Side-chain swaps in a minibinder against a Ruminococcus phosphohydrolase-associated domain

The starting design was a 76-residue helical minibinder, set against a largely helical surface of a phosphohydrolase-associated domain-containing protein from an unclassified Ruminococcus. All structures and changes in binding described here were computed, and none was measured at the bench.

Target sequence: MLGEDYNEMLNEIKRFNYEKIYKNKKFDRYKKYVSTVIRAIYDILIDTYLGADTIKNLLNMRKLFPMLIPDFLDHLDKYLSPELLGNVLGKYKRYDNEKIYGCLETKQIYAQAIIDFISGMTDRYAIEAYNELLRY

Starting design: SDDSLFFFQFKLYAFLLDLLLRNPEKMSDSEDIREELERAIKEDKGPDNPELQEFLKSFSPEEFREMVEEARDILR

A model of the two together, with the target as the first chain:
Amino acid sequence: MLGEDYNEMLNEIKRFNYEKIYKNKKFDRYKKYVSTVIRAIYDILIDTYLGADTIKNLLNMRKLFPMLIPDFLDHLDKYLSPELLGNVLGKYKRYDNEKIYGCLETKQIYAQAIIDFISGMTDRYAIEAYNELLRY
Amino acid sequence: SDDSLFFFQFKLYAFLLDLLLRNPEKMSDSEDIREELERAIKEDKGPDNPELQEFLKSFSPEEFREMVEEARDILR
């Protein structure tokens, strides 16, 4: 009688601890996973910064990352000054949108362009981009 | 769901990175950063922002400080 009630109490304590530990582990795993995804994308893109030669550098990477790099170039095409776009870009050069990234004069301007690009991603796209990076 | 957890963490992290990049030396205390982040999310008027605010509240001070440290490391 006392042993049975005591065992039921122990089982409830074990169940509560398991659910709390499982939830915390899942939360921490997704926190680390999200951080890993964002860091991988940011690092690949920020490492391409070469001032005025950045667009040329990105164009050379199109075959390595055939989803991420063309999409990032399309993002930049909207907001770069026309002088930087060259012959390959320019889909949006006649549009009257603000050219907020200018000519990528500083690495900090380029970092902002990358963070804007990441901020516009869906979770599905971010995971697909990360998986593309892992294949190479 | 698992998708919702990734989504809210991703959105929160993106807001944090943007905030830190725009204000690189202005805020050193992680709880001050949390307050500015709450304001930025409120002003953004996105359709998921009320749920994102609740998600942010679920972070302990230490969990949020770790997130800030990771974000700063990415941007260094």

Binder helix 1 supplied most of the interface. Its F6 and F10 lay in a mostly hydrophobic patch that included target Y30, V34, I38 and I118, while its L17 and L21 met target I115. Binder L5, F55 and F59 gathered around target F27. Alongside, binder helix 4 formed salt bridges to target K31 and R39 and ended with I74 and L75 against target Y42. Each trial altered the working design, meaning the best obtained up to that point, and was compared with it.

(1) Once L17→A was introduced, the predicted interaction weakened greatly. Alanine still touched target I115, as leucine had, and binder E70 gained a salt bridge to target R39. A lone methyl group probably filled too little of the space beside I115. The starting design was retained.

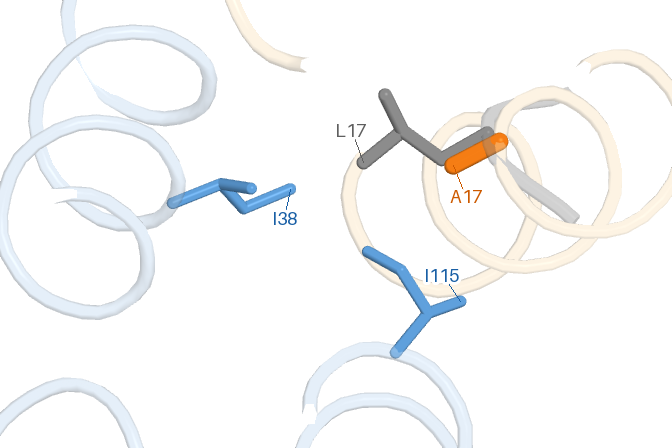
L17→A beside target I38 and I115, with the old side chain gray, the new one orange and target residues blue. Each close-up shows one of several predicted models, with close polar atoms joined by dashes; the text counts only contacts that most of the models share.

(2) With F6→K and M67→F together, the model showed much looser binding. Binder F6 had packed against target Y30, Y33, V34, V37, D123 and I127, whereas lysine reached only the two tyrosines. Position 67 lost its marginal contact with target K31. Replacing a well-enclosed ring with a charged chain seemed the likelier cause, although the swaps were not separated. Neither was kept.

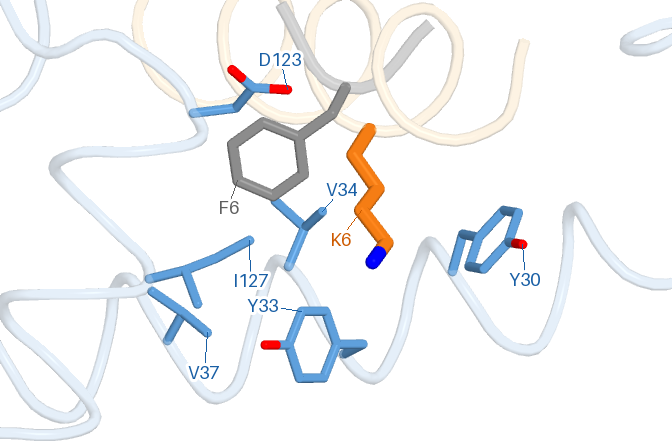
F6→K among target Y30, Y33, V34, V37, D123 and I127.

(3) Introducing K11→T and I74→E sharply lowered the predicted affinity. Binder K11 had only grazed target S119, while I74 had rested on target R39 and Y42. The variant could not be placed reliably, so its contacts were unknown. A carboxylate may have suited the tyrosine surface poorly, but either swap could have contributed, and both were discarded.

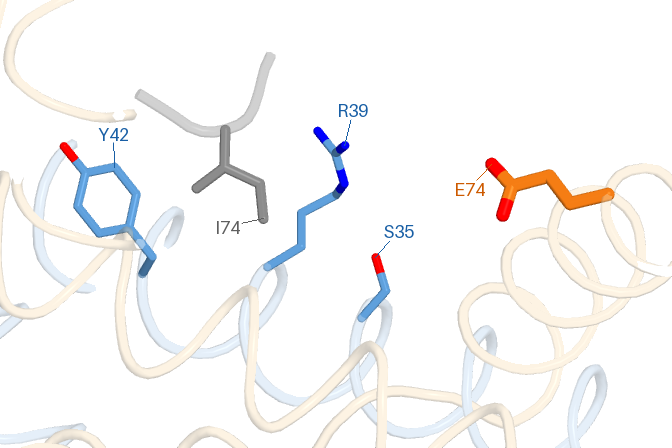
I74→E near target S35, R39 and Y42, with the variant laid onto the earlier pose.

(4) After E70→Q, the modelled interaction persisted essentially unaltered. The glutamate's hydrogen bond to target S35 gave way to faint contacts with S35 and R39, and binder L21 lost contact with target I115. Neither that bond nor the charge appeared essential. With no gain, the working design kept E70.

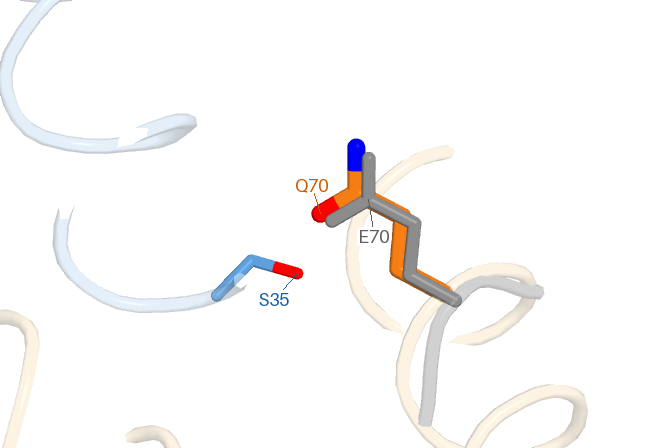
E70→Q beside target S35.

(5) R22→I led to far looser predicted binding. Arginine had lain against target Q112, which the shorter, branched isoleucine scarcely reached. The pose shifted: binder F8 met target I13 and F16, while binder D2 and L5 lost their packing on target K26, and binder F55 left target F27. The long polar side chain may have helped hold the binder in position, and it was retained.

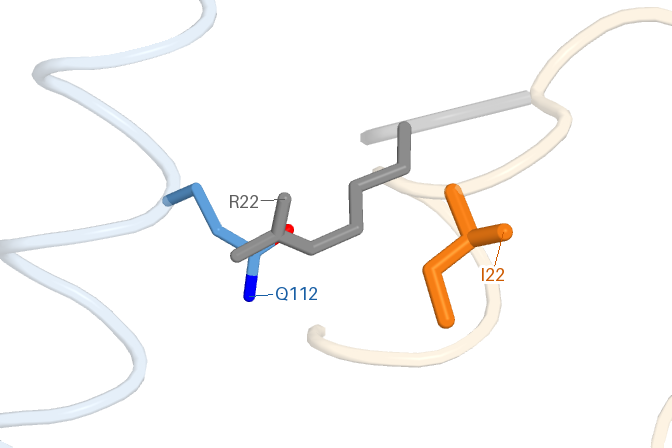
R22→I near target Q112, with the old binder laid onto the new pose.

(6) Introducing F59→D and E66→Q lowered the computed affinity. Aspartate gave up the packing of binder F59 on target F27, and glutamine reduced the salt bridge with target K31 to a hydrogen bond. Either loss could have accounted for the decline, which came despite new contacts from binder Y13, M67 and E70. The pair was rejected.

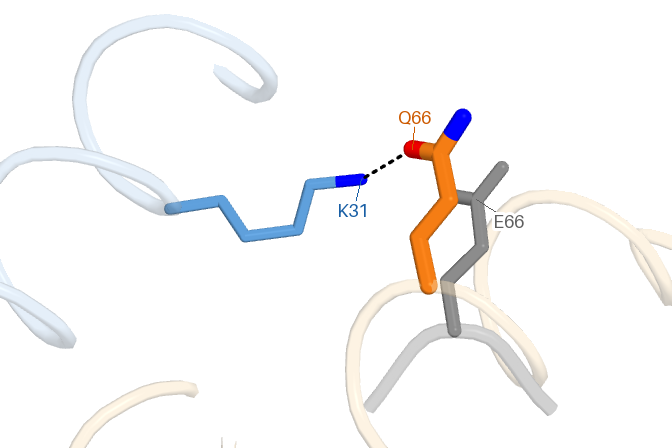
E66→Q beside target K31.

(7) Once D2→K and L17→A were combined, the predicted interaction weakened severely, and no dependable pose emerged. Binder D2 had formed a salt bridge with target K26, which lysine would be expected to repel. However, shortening binder L17 beside target I115 had been very costly on its own, so the effect of the charge reversal remained unknown. Both were dropped.

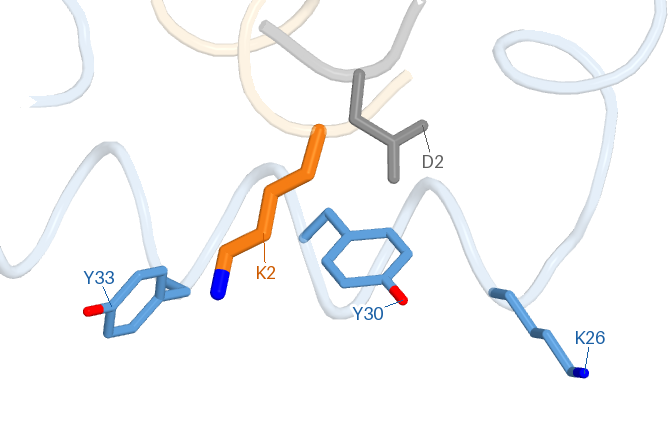
D2→K near target K26, Y30 and Y33.

(8) With E63→A, the model showed tighter binding. Both glutamate and alanine made only glancing contact with target F27 and K31, so the contacts did not explain the gain. One possibility was that a charge had been unfavorable at the edge of the hydrophobic cluster around F27. This variant became the working design.

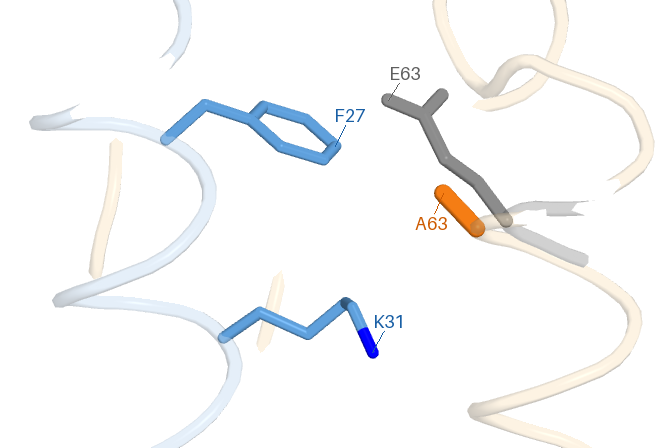
E63→A near target F27 and K31.

(9) Introducing A63→L left the predicted affinity about the same. Leucine packed against target F27, which alanine had only brushed, without evident benefit. That two nonpolar residues of different size fared alike suggested the preceding gain came from removing glutamate rather than from making room. A63 stayed.

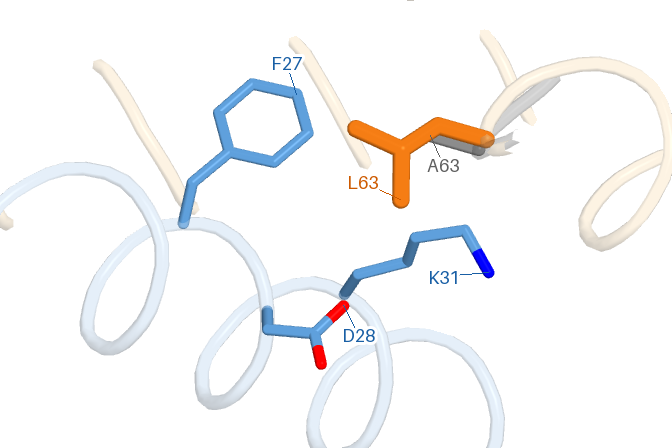
A63→L near target F27, D28 and K31.

(10) After L75→E, the modelled interaction weakened greatly. Leucine had packed on target Y42, and the glutamate variant had no trustworthy pose. This end of helix 4 probably needed a nonpolar surface against the ring, where a carboxylate would shed water with little compensation. L75 was kept.

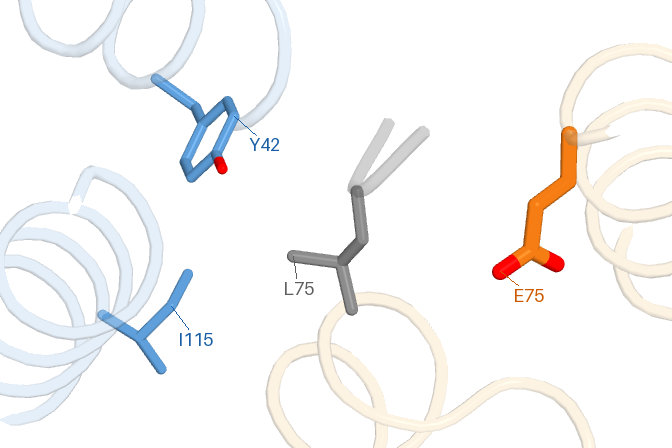
L75→E near target Y42 and I115, with the variant laid onto the earlier pose.

(11) I74→Y produced much looser predicted binding, again with an uncertain placement. Isoleucine had fitted against target R39 and Y42. Tyrosine offered ample packing surface, but its long, rigid, hydroxyl-tipped side chain may not have fitted the same space. The swap was discarded.

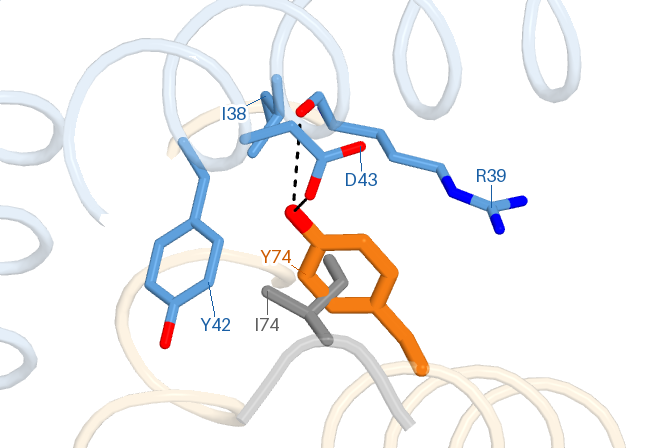
I74→Y among target I38, R39, Y42 and D43.

(12) Introducing Y13→Q and D73→E raised the predicted affinity. Binder Y13 had packed on target V34, S35 and I38 and hydrogen-bonded to S35. Glutamine lost the I38 contact but bonded to the backbone of target K31 and S35, while binder Q9 lost its own backbone bonds to the target. E73 preserved the salt bridge to target R39 with a longer reach. Either swap might have supplied the gain, and both entered the working design.

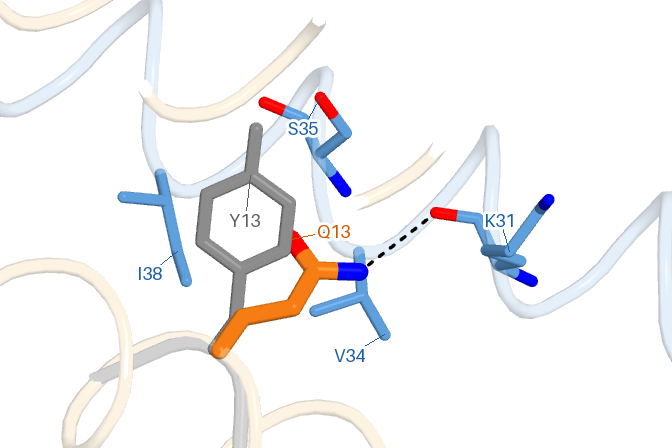
Y13→Q against target K31, V34, S35 and I38.

(13) Once L52→Y was introduced, the computed interaction weakened markedly. Neither residue made steady contact with the target from this position in binder helix 3, although binder L21 lost a backbone hydrogen bond to target Q108. The larger ring may have disturbed the binder's own packing, an effect the interface contacts could not establish. L52 remained.

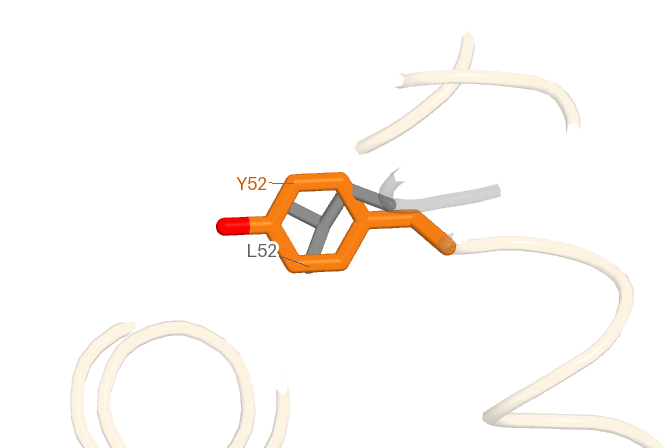
L52→Y, with no target residue close enough to be drawn.

(14) With L5→I, the model showed looser binding. Isoleucine retained the contacts with target F27 and Y30 but lost that with K26, and binder Q13 altered its bonding to target S35. Branching nearer the backbone probably suited this site, or the helix itself, less well. Leucine was retained.

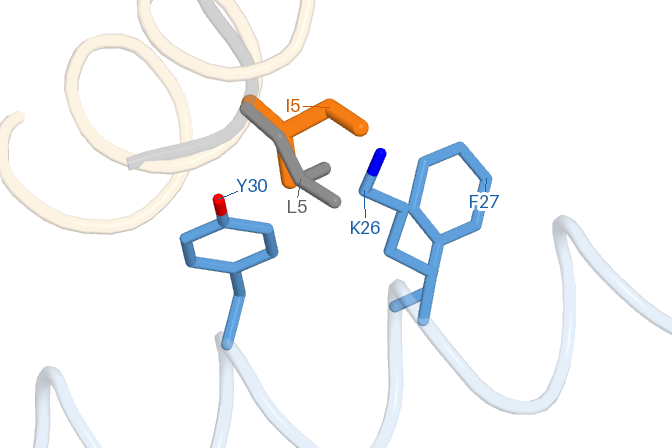
L5→I against target K26, F27 and Y30.

(15) Introducing I74→Q greatly lowered the predicted affinity. Glutamine still lay against target R39 and Y42, but binder Q13 lost its bonds to the backbone of target K31 and S35. Together with the tyrosine result, this suggested that position 74 needed a compact, nonpolar side chain and that contact alone was insufficient. I74 stayed.

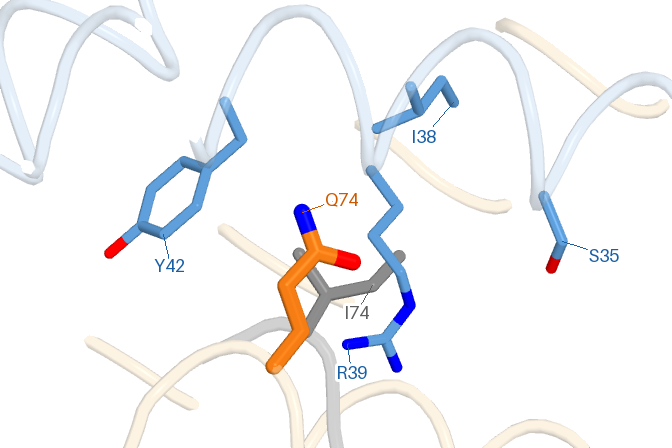
I74→Q among target S35, I38, R39 and Y42.

(16) After D18→L and F59→Y, the modelled interaction was far weaker. Leucine removed a like-charge approach to target D116 and packed on target I115, but forfeited the hydrogen bond to target Q112. Tyrosine still met target F27, while binder Q13 again lost its backbone bonds. The lost polar contacts may have outweighed the added packing, though neither swap could be singled out. Both were rejected.

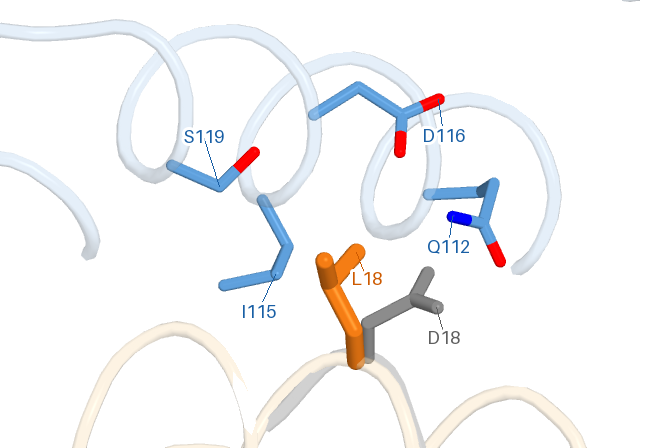
D18→L near target Q112, I115, D116 and S119.

(17) L21→Y with I74→D gave much looser predicted binding and no reliable pose. Binder L21 had packed on target A111 and Q112, with a backbone bond to Q108. Aspartate put a charge where binder I74 had met target R39 and Y42. Given the earlier losses at position 74, it might have sufficed alone, leaving the tyrosine's effect unresolved. Neither was adopted.

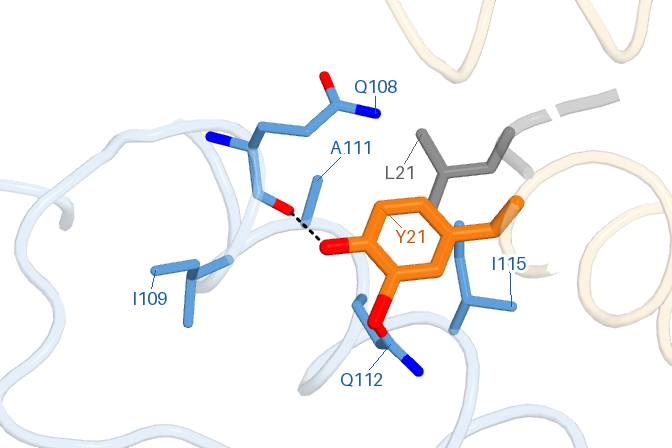
L21→Y near target Q108, A111, Q112 and I115.

(18) Introducing D3→N lowered the computed affinity. Aspartate had lain at the margin of target D123, and asparagine made no lasting contact. The contacts offered no explanation, since removing an acid near another acid might have been expected to help. The working design kept D3.

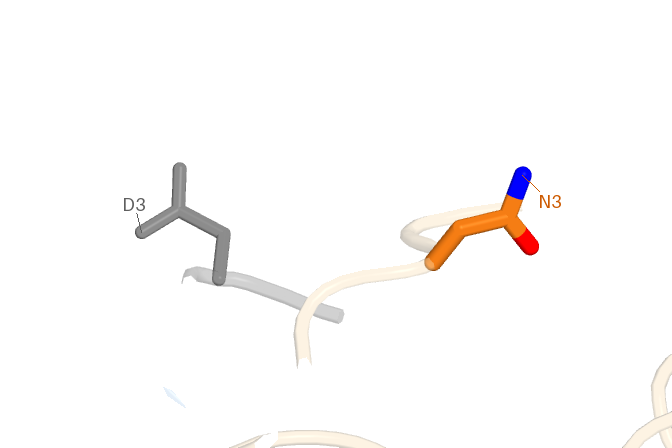
D3→N, with the old binder laid onto the new pose and no target residue close enough to be drawn.

The best design overall was that of trial 12, carrying Y13→Q, E63→A and D73→E. It had a confidently modelled interface and was predicted to bind far better than the starting design.

Final design: SDDSLFFFQFKLQAFLLDLLLRNPEKMSDSEDIREELERAIKEDKGPDNPELQEFLKSFSPEAFREMVEEAREILR

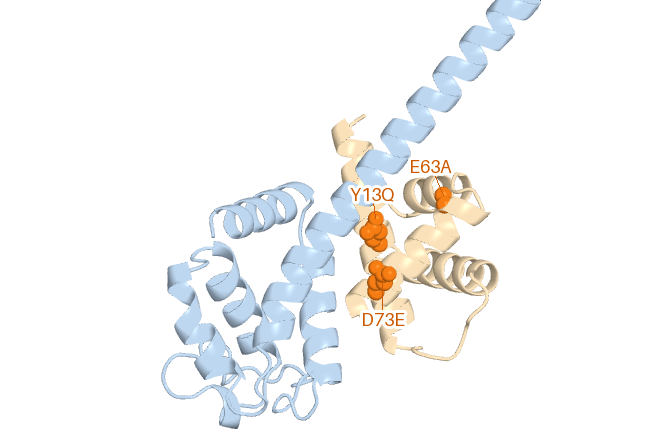
The final complex, with the target pale blue, the binder pale orange and side chains that differ from the start as orange spheres.

The predictions favored a binder anchored by closely fitting hydrophobic side chains: leucine at 5 against target K26, F27 and Y30, leucine at 17 against target I115, and isoleucine at 74 with leucine at 75 against target Y42. Phenylalanines at binder positions 6 and 10 filled the patch around target V34, although F6 was changed only in a pair and F10 never.

Around these anchors, the predictions favored arginine at binder position 22 beside target Q112, and a nonpolar residue, small or larger, at 63. Glutamine at 13, bonded to the target backbone, and glutamate at 73, facing target R39, were favored as a pair. Evidence for F59, and for the acids at 2, 18 and 66 that met target K26, Q112 and K31, came only from combined swaps, while position 70 accepted glutamate or glutamine. The changes to avoid, on these predictions, were shrinking L17, placing polar or bulky residues at 74 or a charge at 75, and replacing L52 with tyrosine or D3 with asparagine, even though those last two positions made little or no contact with the target.